Side-chain swaps in a nanobody against a soybean protein

The surface covered by this nanobody is largely helical, with aromatic and aliphatic side chains lying among arginines and lysines. It belongs to a reverse transcriptase zinc-binding domain-containing protein from Glycine subgen. Soja. All structures and effects on binding described here were computed, and none was measured.

Target: MEGAAAVTQEDCFAKLWSIKVPSKIAIFAWRLIRDRLPTRHKLQRRQVQVADTSCPLCRVEEENAGHLFFHCSKIQPLWWEAMSWINLKGAAPLTPKMNFNQHMGLQVDGVRSNRWQCWWLALTWSIWKTRNSIVFSNASFDANKVFEDAIFILWTWLRNYEKGFTEHFNYWSSNIRQSFCTTRGLL

Starting nanobody: EVQLVESGGGLVQPGGSLRLSCAASGYTVSDALNGWYRQAPGKGREFVAAIIDGEFIAYADSVKGRFTISRDNSKNTVYLQMNSLRAEDTAVYYCAAADDDRDFTEYWGQGTQVTVSS

Folding the sequences together gives this model.
């Protein structure tokens, strides 16, 4: 008697590849969900020599994927801002897989689910790119740049993959909250 | 140097079958994501099928039940078995791979033409 209600790795993979984003973004997100990104905590557990396991963004807590992407004090404000666009509240789930499942399964009246799903991918990707620039290129953390880069890359995906999306970036980005809601949700 | 070389394209009648092959060198297919994409004239590149970790397979809705992605690790080769072909399957088919590096570098073959026509 198989449990058809259980969320499997196959269900996550199928859902992820249904989202209209570049293939490298889907691969990144899959590795994030599988806890296969080479964060400092992950490398230490594999007995790779790592001199410092702290998060390169906040430099206070250990870097693992749940922290880096969702619970880091430098990152949480970005999620709070974005969640306010769709009137979403709640504590972030502990793991990336749980977070993915929560956001990919949203059924909120007045929310454009496909764009929110793409947003989750855009922001996590921007966080990863920023983290790598800090670790490997001596960049400084800049929360506004992380957020603006995520908004820009989301726009490129909507322009390339969403039928009928023709908005110019400057107009669209100045009205970003409206992008995630239908007319009903704006009220 | 990573190289992907597609073969097996051609002209086929509707309802027919083709098997595409992608011979990989410079990486091990079992260690990467491997996939097939296609591009019809005047259209953007579209996802067809992907396989990762040897177990996780995804298909585009338009090809489910007709196409099967597989790999042969001993030959370092990825396959796309295409059955019940339709005119709308006409496209250049590209083999793709992505490394598990921090930038998820993508590699693409040169493409192979599949034409479904009576």
């Amino acid at each position: 008697m198989e449990g058809a209600a259980a969320v499997t790795q196959e269900d996550c993979f199928a859902k992820l590849w249904s989202i209209k984003v570049p293939s490298k973004i889907a691969i990144f997100a899959w590795r994030l969900i599988r806890d296969r990104l080479p964060t400092r905590h992950k490398l230490q557990r594999r007995q790779v020599q790592v001199a410092d396991t702290s998060c390169p963004l906040c430099r206070v807590e250990e870097e693992n994927a749940g922290h880096l992407f969702f619970h880091c004090s430098k990152i949480q404000p970005l999620w709070w801002e974005a969640m306010s666009w769709i009137n979403l509240k709640g504590a972030a789930p502990l793991t990336p897989k749980m977070n993915f499942n929560q956001h990919m399964g949203l059924q909120v009246d007045g929310v454009r689910s496909n764009r929110w799903q793409c947003w989750w991918l855009a922001l996590t990707w921007s966080i990863w790119k920023t983290r790598n620039s800090i670790v490997f290129s001596n960049a400084s953390f800049d929360a506004n740049k992380v957020f603006e880069d995520a908004i820009f890359i989301l726009w490129t995906w909507l322009r390339n993959y969403e039928k009928g999306f023709t908005e110019h970036f400057n107009y669209w980005s100045s009205n970003i909250r409206q992008s995630f809601c239908t007319t009903r949700g704006l009220l | 140097e990573v190289q992907l070389v597609e073969s097996g394209g051609g002209l086929v009648q509707p309802g027919g079958s083709l098997r595409l092959s992608c011979a990989a060198s410079g990486y091990t297919v079992s260690d990467a994501l491997n996939g097939w994409y296609r591009q019809a004239p005047g259209k953007g590149r579209e996802f067809v099928a992907a396989i990762i970790d040897g177990e996780f397979i995804a298909y585009a809705d338009s090809v489910k039940g007709r196409f099967t992605i597989s790999r042969d690790n001993s030959k370092n080769t990825v396959y796309l078995q295409m059955n019940s072909l339709r005119a709308e399957d006409t496209a250049v088919y590209y083999c793709a791979a992505a490394d598990d590096d921090r930038d998820f570098t993508e590699y693409w073959g040169q493409g192979t033409q599949v034409t479904v026509s009576s």

Numbering runs sequentially along each chain, without an antibody scheme. Every swap was made in the nanobody, on the best sequence so far, called the working design.

The first design was Leu33→Ile + Phe56→His + Asp100→Tyr. In CDR1, Leu33 had rested on the target's Trp17 and Ile27. In CDR2, Phe56 had lain against the target's Gln9, Glu10, Phe13 and Trp30, and in CDR3, Asp100 had formed a salt bridge with its Arg31. With these swaps, the predicted association deteriorated. No reliable pose emerged, so the responsible swap was unclear.

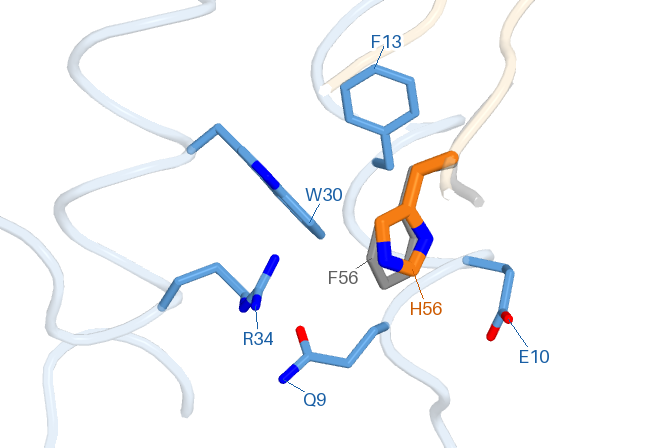
Phe56→His, laid onto the earlier pose, near target Gln9, Glu10, Phe13 and Trp30, with the old side chain gray, the new one orange and target residues blue. These views use one predicted model apiece and draw its polar contacts as dashes; the text follows the consensus of the predictions, so the two can differ.

Leu33→Phe + Arg102→Tyr changed that same CDR1 position and a CDR3 arginine, which had touched the target's Asn132 and Phe136 and made a backbone hydrogen bond to its Trp128. In this mutant, predicted binding was enhanced, and it became the working design. Phe33 kept the leucine's partners, while Tyr102 kept the arginine's and added packing on target Pro38 and Trp128. Rings may have suited both of these aromatic patches, though neither swap was tested alone.

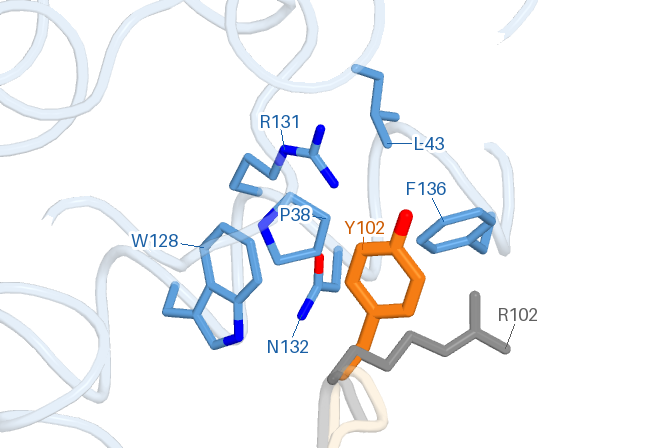
Arg102→Tyr among target Pro38, Trp128, Asn132 and Phe136.

In Glu55→Gly + Phe56→Tyr + Asp100→Ser, the glutamate had held no steady contact, the phenylalanine had met the target's Gln9, Phe13, Trp30 and Arg34, and the aspartate had leaned on its Arg31. The predicted outcome for engagement was a loss. Tyr56 added target Glu10, but Ser100 only grazed Arg31, perhaps being too short to cover it.

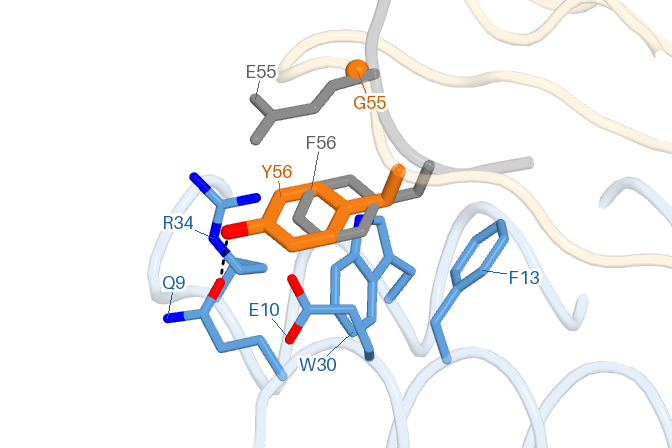
Phe56→Tyr and Glu55→Gly near target Gln9, Glu10, Phe13, Trp30 and Arg34.

Phe33→Tyr + Phe56→Tyr added hydroxyls to the ring on the target's Trp17 and Ile27 and to the ring beside its Phe13 and Trp30. The modelled association weakened. Tyr33 kept its partners and Tyr56 hydrogen-bonded to target Gln9 and Arg34, but the nanobody's Asp53 lost a salt bridge to that arginine. The new bonds may not have repaid this loss or the cost of drawing hydroxyls out of water.

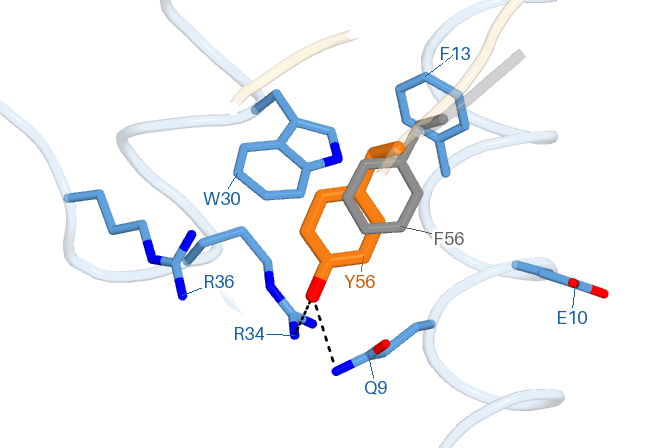
Phe56→Tyr beside target Gln9, Phe13, Trp30 and Arg34.

Next came Ile52→Pro + Phe104→Asp. Ile52 in CDR2 had touched the target's Phe13, Trp17 and Trp30, and Phe104 in CDR3 had nestled among its Ile27, Phe28, Arg31, Leu37 and Trp125. Predicted binding was greatly diminished, and the nanobody could not be placed with confidence. A carboxylate in so oily a pocket was probably costly, and proline may also have strained CDR2.

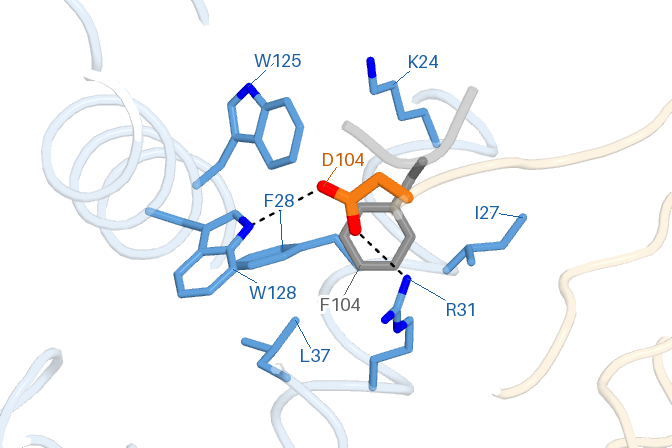
Phe104→Asp among target Ile27, Phe28, Arg31, Leu37 and Trp125.

Phe56→Val + Phe104→Met replaced the ring by the target's Phe13 and Trp30 and the ring in its Phe28 and Trp125 pocket. The computed result was a loss, with no dependable pose. Both replacements were hydrophobic, which suggested that size or flatness also mattered at one site or both.

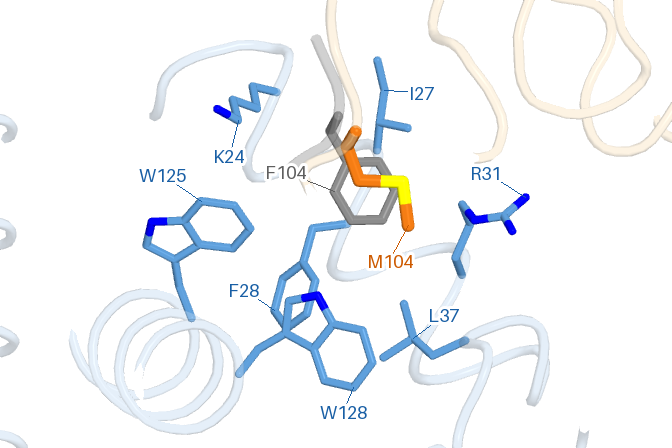
Phe104→Met among target Ile27, Phe28, Leu37 and Trp125.

Gly54→Asp + Asp100→Leu altered a CDR2 glycine with no lasting contact and the aspartate lying against the target's Arg31. With this pair, the predicted association improved greatly, giving a new working design. Leu100 still packed on Arg31, and Asp54 found no steady partner. Elsewhere, nanobody Tyr37 moved its hydrogen bond from target Ser23 to Trp17, and framework Phe47 reached target Phe13. Leucine may have suited the arginine's hydrocarbon stem, and Asp54 the nearby positive charge, but the contacts did not fully explain the gain.

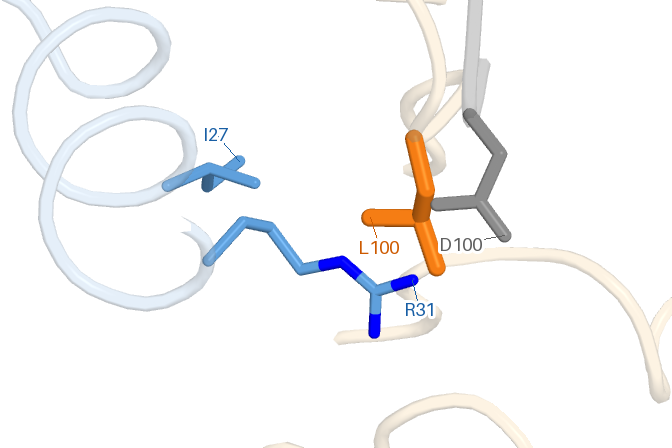
Asp100→Leu beside target Ile27 and Arg31.

Ile52→Lys + Leu100→Asn changed residues resting on the target's Trp30 and Arg31, respectively. This mutant's predicted binding fell sharply, and its pose was uncertain. Lysine plausibly brought positive charge too close to the target's arginines, while asparagine offered less nonpolar surface than leucine.

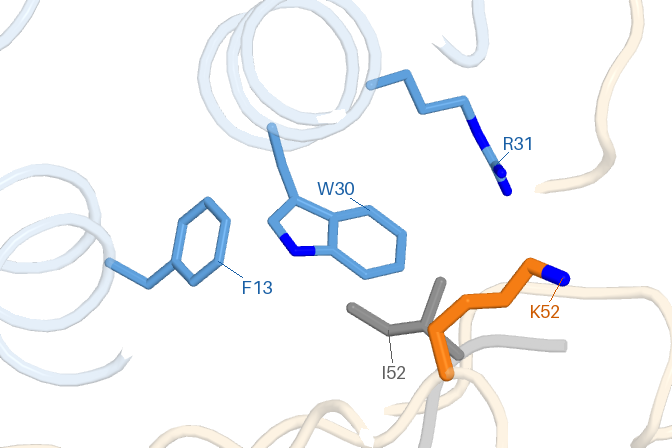
Ile52→Lys near target Phe13, Trp30 and Arg31.

Before Tyr102→Trp + Asp103→Gln, the tyrosine had lain on the target's Pro38, Trp128 and Phe136, and the aspartate had brushed its Lys24 and Trp125. The predicted effect on engagement was a large loss. Yet Trp102 kept the tyrosine's contacts, and Gln103 merely added a faint touch on target Lys129. The contacts left this unexplained, although removing an acid near lysines may have contributed.

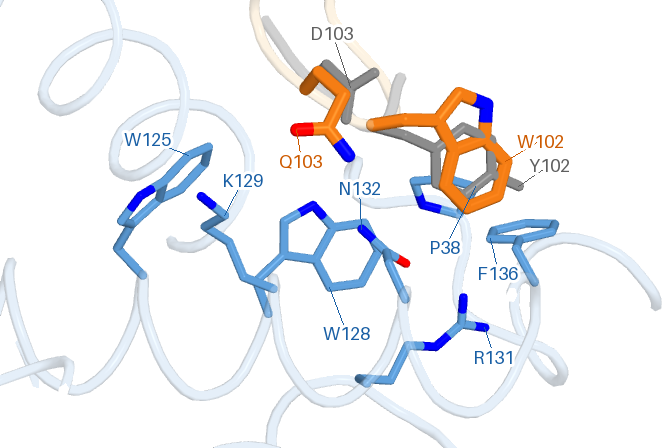
Tyr102→Trp and Asp103→Gln near target Pro38, Trp125, Trp128, Lys129 and Phe136.

Ile52→Ala + Glu55→Gly + Phe56→Tyr lay wholly in CDR2. Ile52 had touched the target's Trp30, Glu55 had by now formed salt bridges with its Arg34 and Arg36, and Phe56 had met its Gln9, Glu10, Phe13 and Trp30. The modelled association improved, and all three swaps entered the working design. The pose shifted, bringing nanobody Phe33 and Ala50 onto target Trp30 alongside Ala52. Tyr56 left target Phe13, reached Asp11 and Arg34, and hydrogen-bonded to the backbone of Glu10. Gly55 made no steady contact, and nanobody Asp54 took over the salt bridges. Since Gly55 and Tyr56 had appeared in a losing design, their value probably depended on context, such as the room left by alanine or the presence of Asp54.

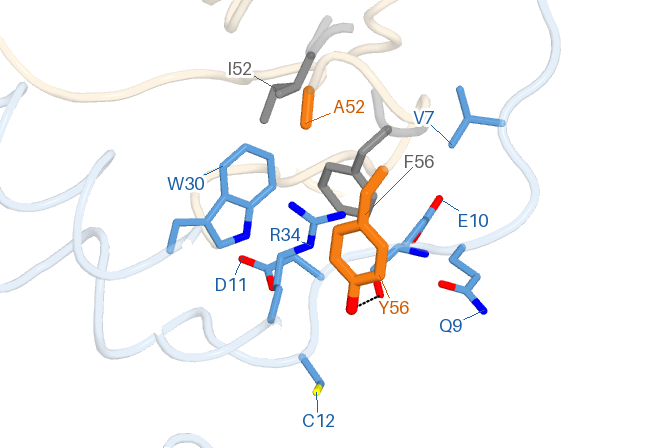
Phe56→Tyr and Ile52→Ala near target Gln9, Glu10, Asp11, Trp30 and Arg34.

Asp54→Asn + Phe104→Tyr changed the acid paired with the target's Arg34 and Arg36 and the ring in its Phe28 and Trp125 pocket. Predicted binding was much diminished. In an altered pose, Asn54 only skimmed target Trp30 and Arg34, and Tyr104 retained just Ile27. Neutral asparagine could not form salt bridges, and the pocket probably accommodated a hydroxyl poorly.

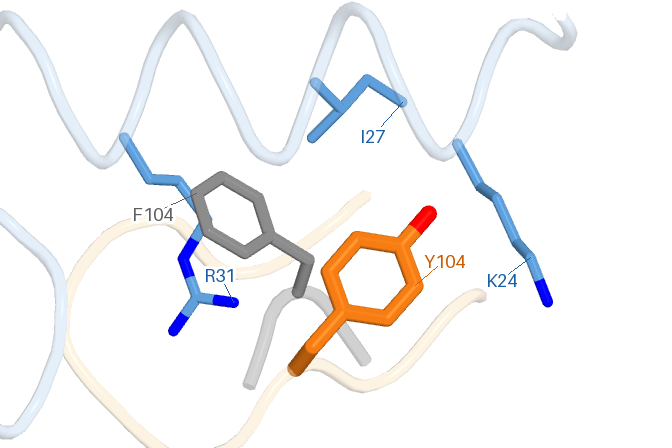
Phe104→Tyr, with the old binder laid onto the new pose, near target Lys24, Ile27 and Arg31.

In Phe33→Met + Tyr102→His, the phenylalanine had spanned the target's Trp17, Ile27 and Trp30, and the tyrosine had covered its Pro38, Trp128, Asn132 and Phe136. The computed outcome was a heavy loss. The nanobody moved, Met33 let go of target Trp17, and Leu100 left target Arg31. His102 made backbone hydrogen bonds to target Trp128 and Asn132 but no longer packed on Pro38 or Trp128. Reduced aromatic packing was a likely cause.

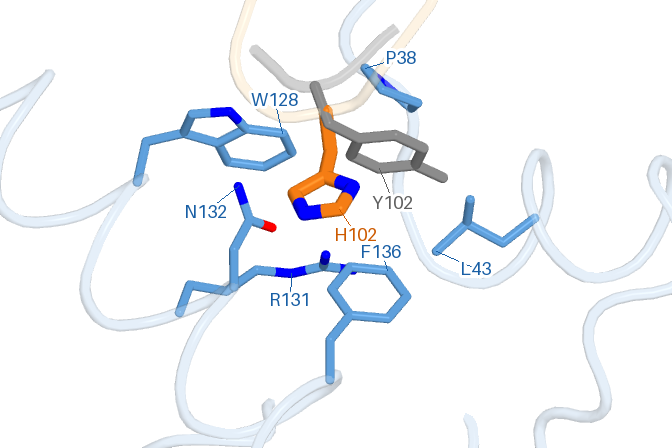
Tyr102→His among target Pro38, Trp128, Asn132 and Phe136.

Ala52→Met + Asp54→Gly + Tyr59→Asn replaced the alanine on the target's Trp30, the acid bridging its Arg34 and Arg36, and a tyrosine in faint contact with its Glu10. The predicted association deteriorated markedly. Met52 reached target Arg31 as well as Trp30, but nanobody Phe33 and Ala50 lost that tryptophan, and neither Gly54 nor Asn59 held a partner. Crowding by methionine and the missing salt bridges may both have counted.

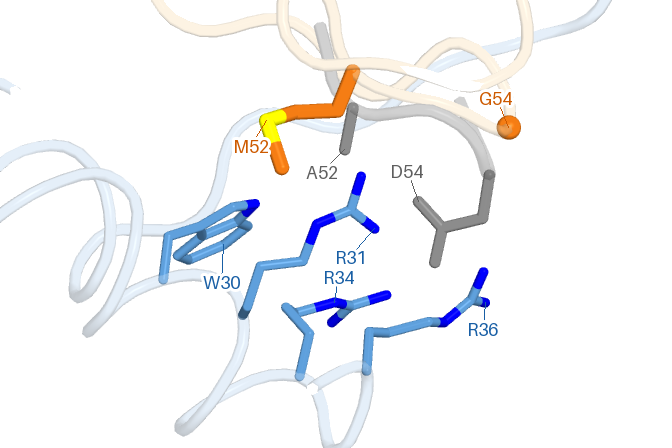
Ala52→Met and Asp54→Gly near target Trp30, Arg31, Arg34 and Arg36.

Gly55→Ile + Tyr102→Ile changed a glycine with no regular partner and the ring on the target's Pro38, Trp128 and Phe136. The mutant was predicted to bind far more weakly and had no trustworthy pose. Branched isoleucine may have restricted the CDR2 turn or been a poor substitute for the flat ring.

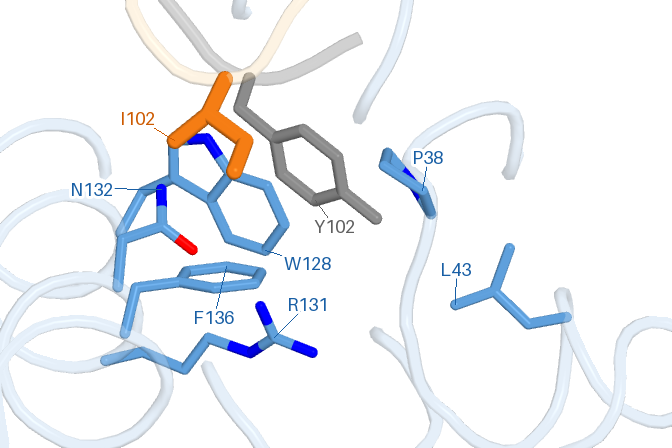
Tyr102→Ile among target Pro38, Trp128, Asn132 and Phe136.

With Ile51→Val + Asp54→Val, the old isoleucine had scarcely reached the target's Trp30, whereas the aspartate had paired with its Arg34 and Arg36. The expected outcome for engagement was a large loss, and the placement was unreliable. The lost charge seemed the likelier cause, as the other swap only trimmed a marginal residue.

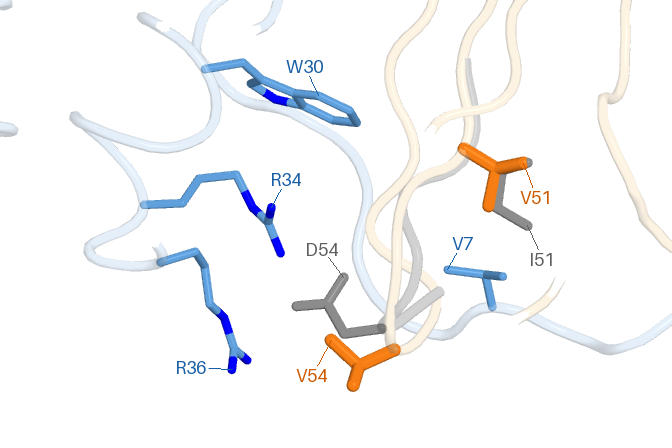
Asp54→Val and Ile51→Val, laid onto the earlier pose, near target Trp30, Arg34 and Arg36.

Asp101→Leu + Tyr102→His + Asp103→Tyr rewrote the middle of CDR3. Asp101 had grazed the target's Pro38 and Trp128, Tyr102 had packed against both, and Asp103 had formed a salt bridge with its Lys129. The predicted association fell steeply, leaving no credible pose. Removing acids from a loop facing a basic surface may have compounded the effect of a smaller ring.

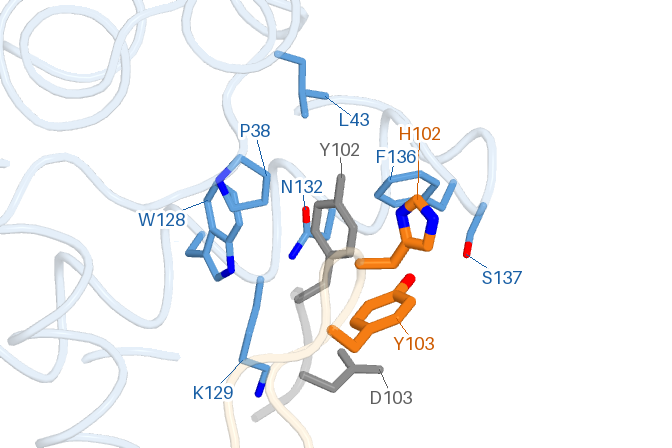
Tyr102→His and Asp103→Tyr near target Pro38, Trp128, Lys129 and Phe136.

Phe104→Tyr + Glu106→Asp altered the ring in the target's Phe28 and Trp125 pocket and a CDR3 glutamate hydrogen-bonded to its Ser23 and Lys24 backbone. Modelled binding was greatly diminished, and no pose could be trusted. The hydroxyl may again have fitted badly, and the shorter acid may have fallen short of its partners.

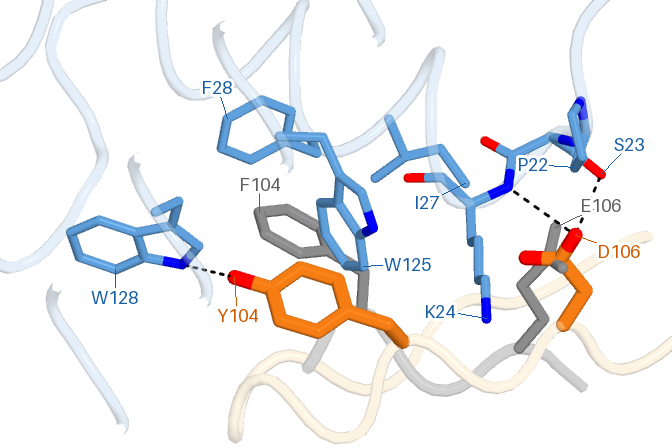
Phe104→Tyr and Glu106→Asp near target Ser23, Lys24, Ile27, Phe28 and Trp125.

The best design overall carried Leu33→Phe + Ile52→Ala + Gly54→Asp + Glu55→Gly + Phe56→Tyr + Asp100→Leu + Arg102→Tyr. It was predicted to bind far better than the starting nanobody, with a confidently modelled interface.

Final nanobody: EVQLVESGGGLVQPGGSLRLSCAASGYTVSDAFNGWYRQAPGKGREFVAAIADDGYIAYADSVKGRFTISRDNSKNTVYLQMNSLRAEDTAVYYCAAADLDYDFTEYWGQGTQVTVSS

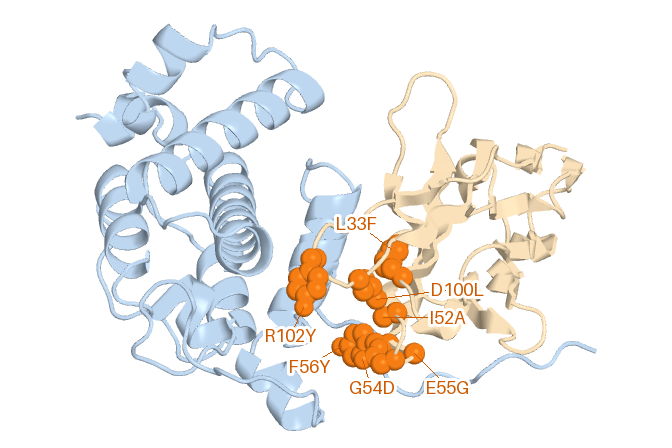
The final complex, with the target pale blue, the nanobody pale orange and side chains that differ from the start as orange spheres.

Because swaps always came in groups, each positional preference is an inference. The predictions favored a nonpolar core, with nanobody Phe104 in the pocket of target Ile27, Phe28, Leu37 and Trp125, and nanobody Phe33 across target Trp17, Ile27 and Trp30. They also favored a small residue at nanobody position 52 against target Trp30, leucine at 100 against target Arg31, and tyrosine at 102 on target Pro38, Trp128 and Phe136. Tyr56 with Gly55 was favored only in company with Ala52, Asp54 and Leu100.

Around this core, the predictions favored keeping the nanobody's acids: Asp53 at target Arg31, Asp54 at target Arg34 and Arg36, Asp103 at target Lys129, and Glu106 at target Ser23 and Lys24. They disfavored designs that replaced Phe104, even with tyrosine, exchanged Phe33 or Tyr102, put proline, lysine or methionine at 52, or removed the charge at 54 or 103.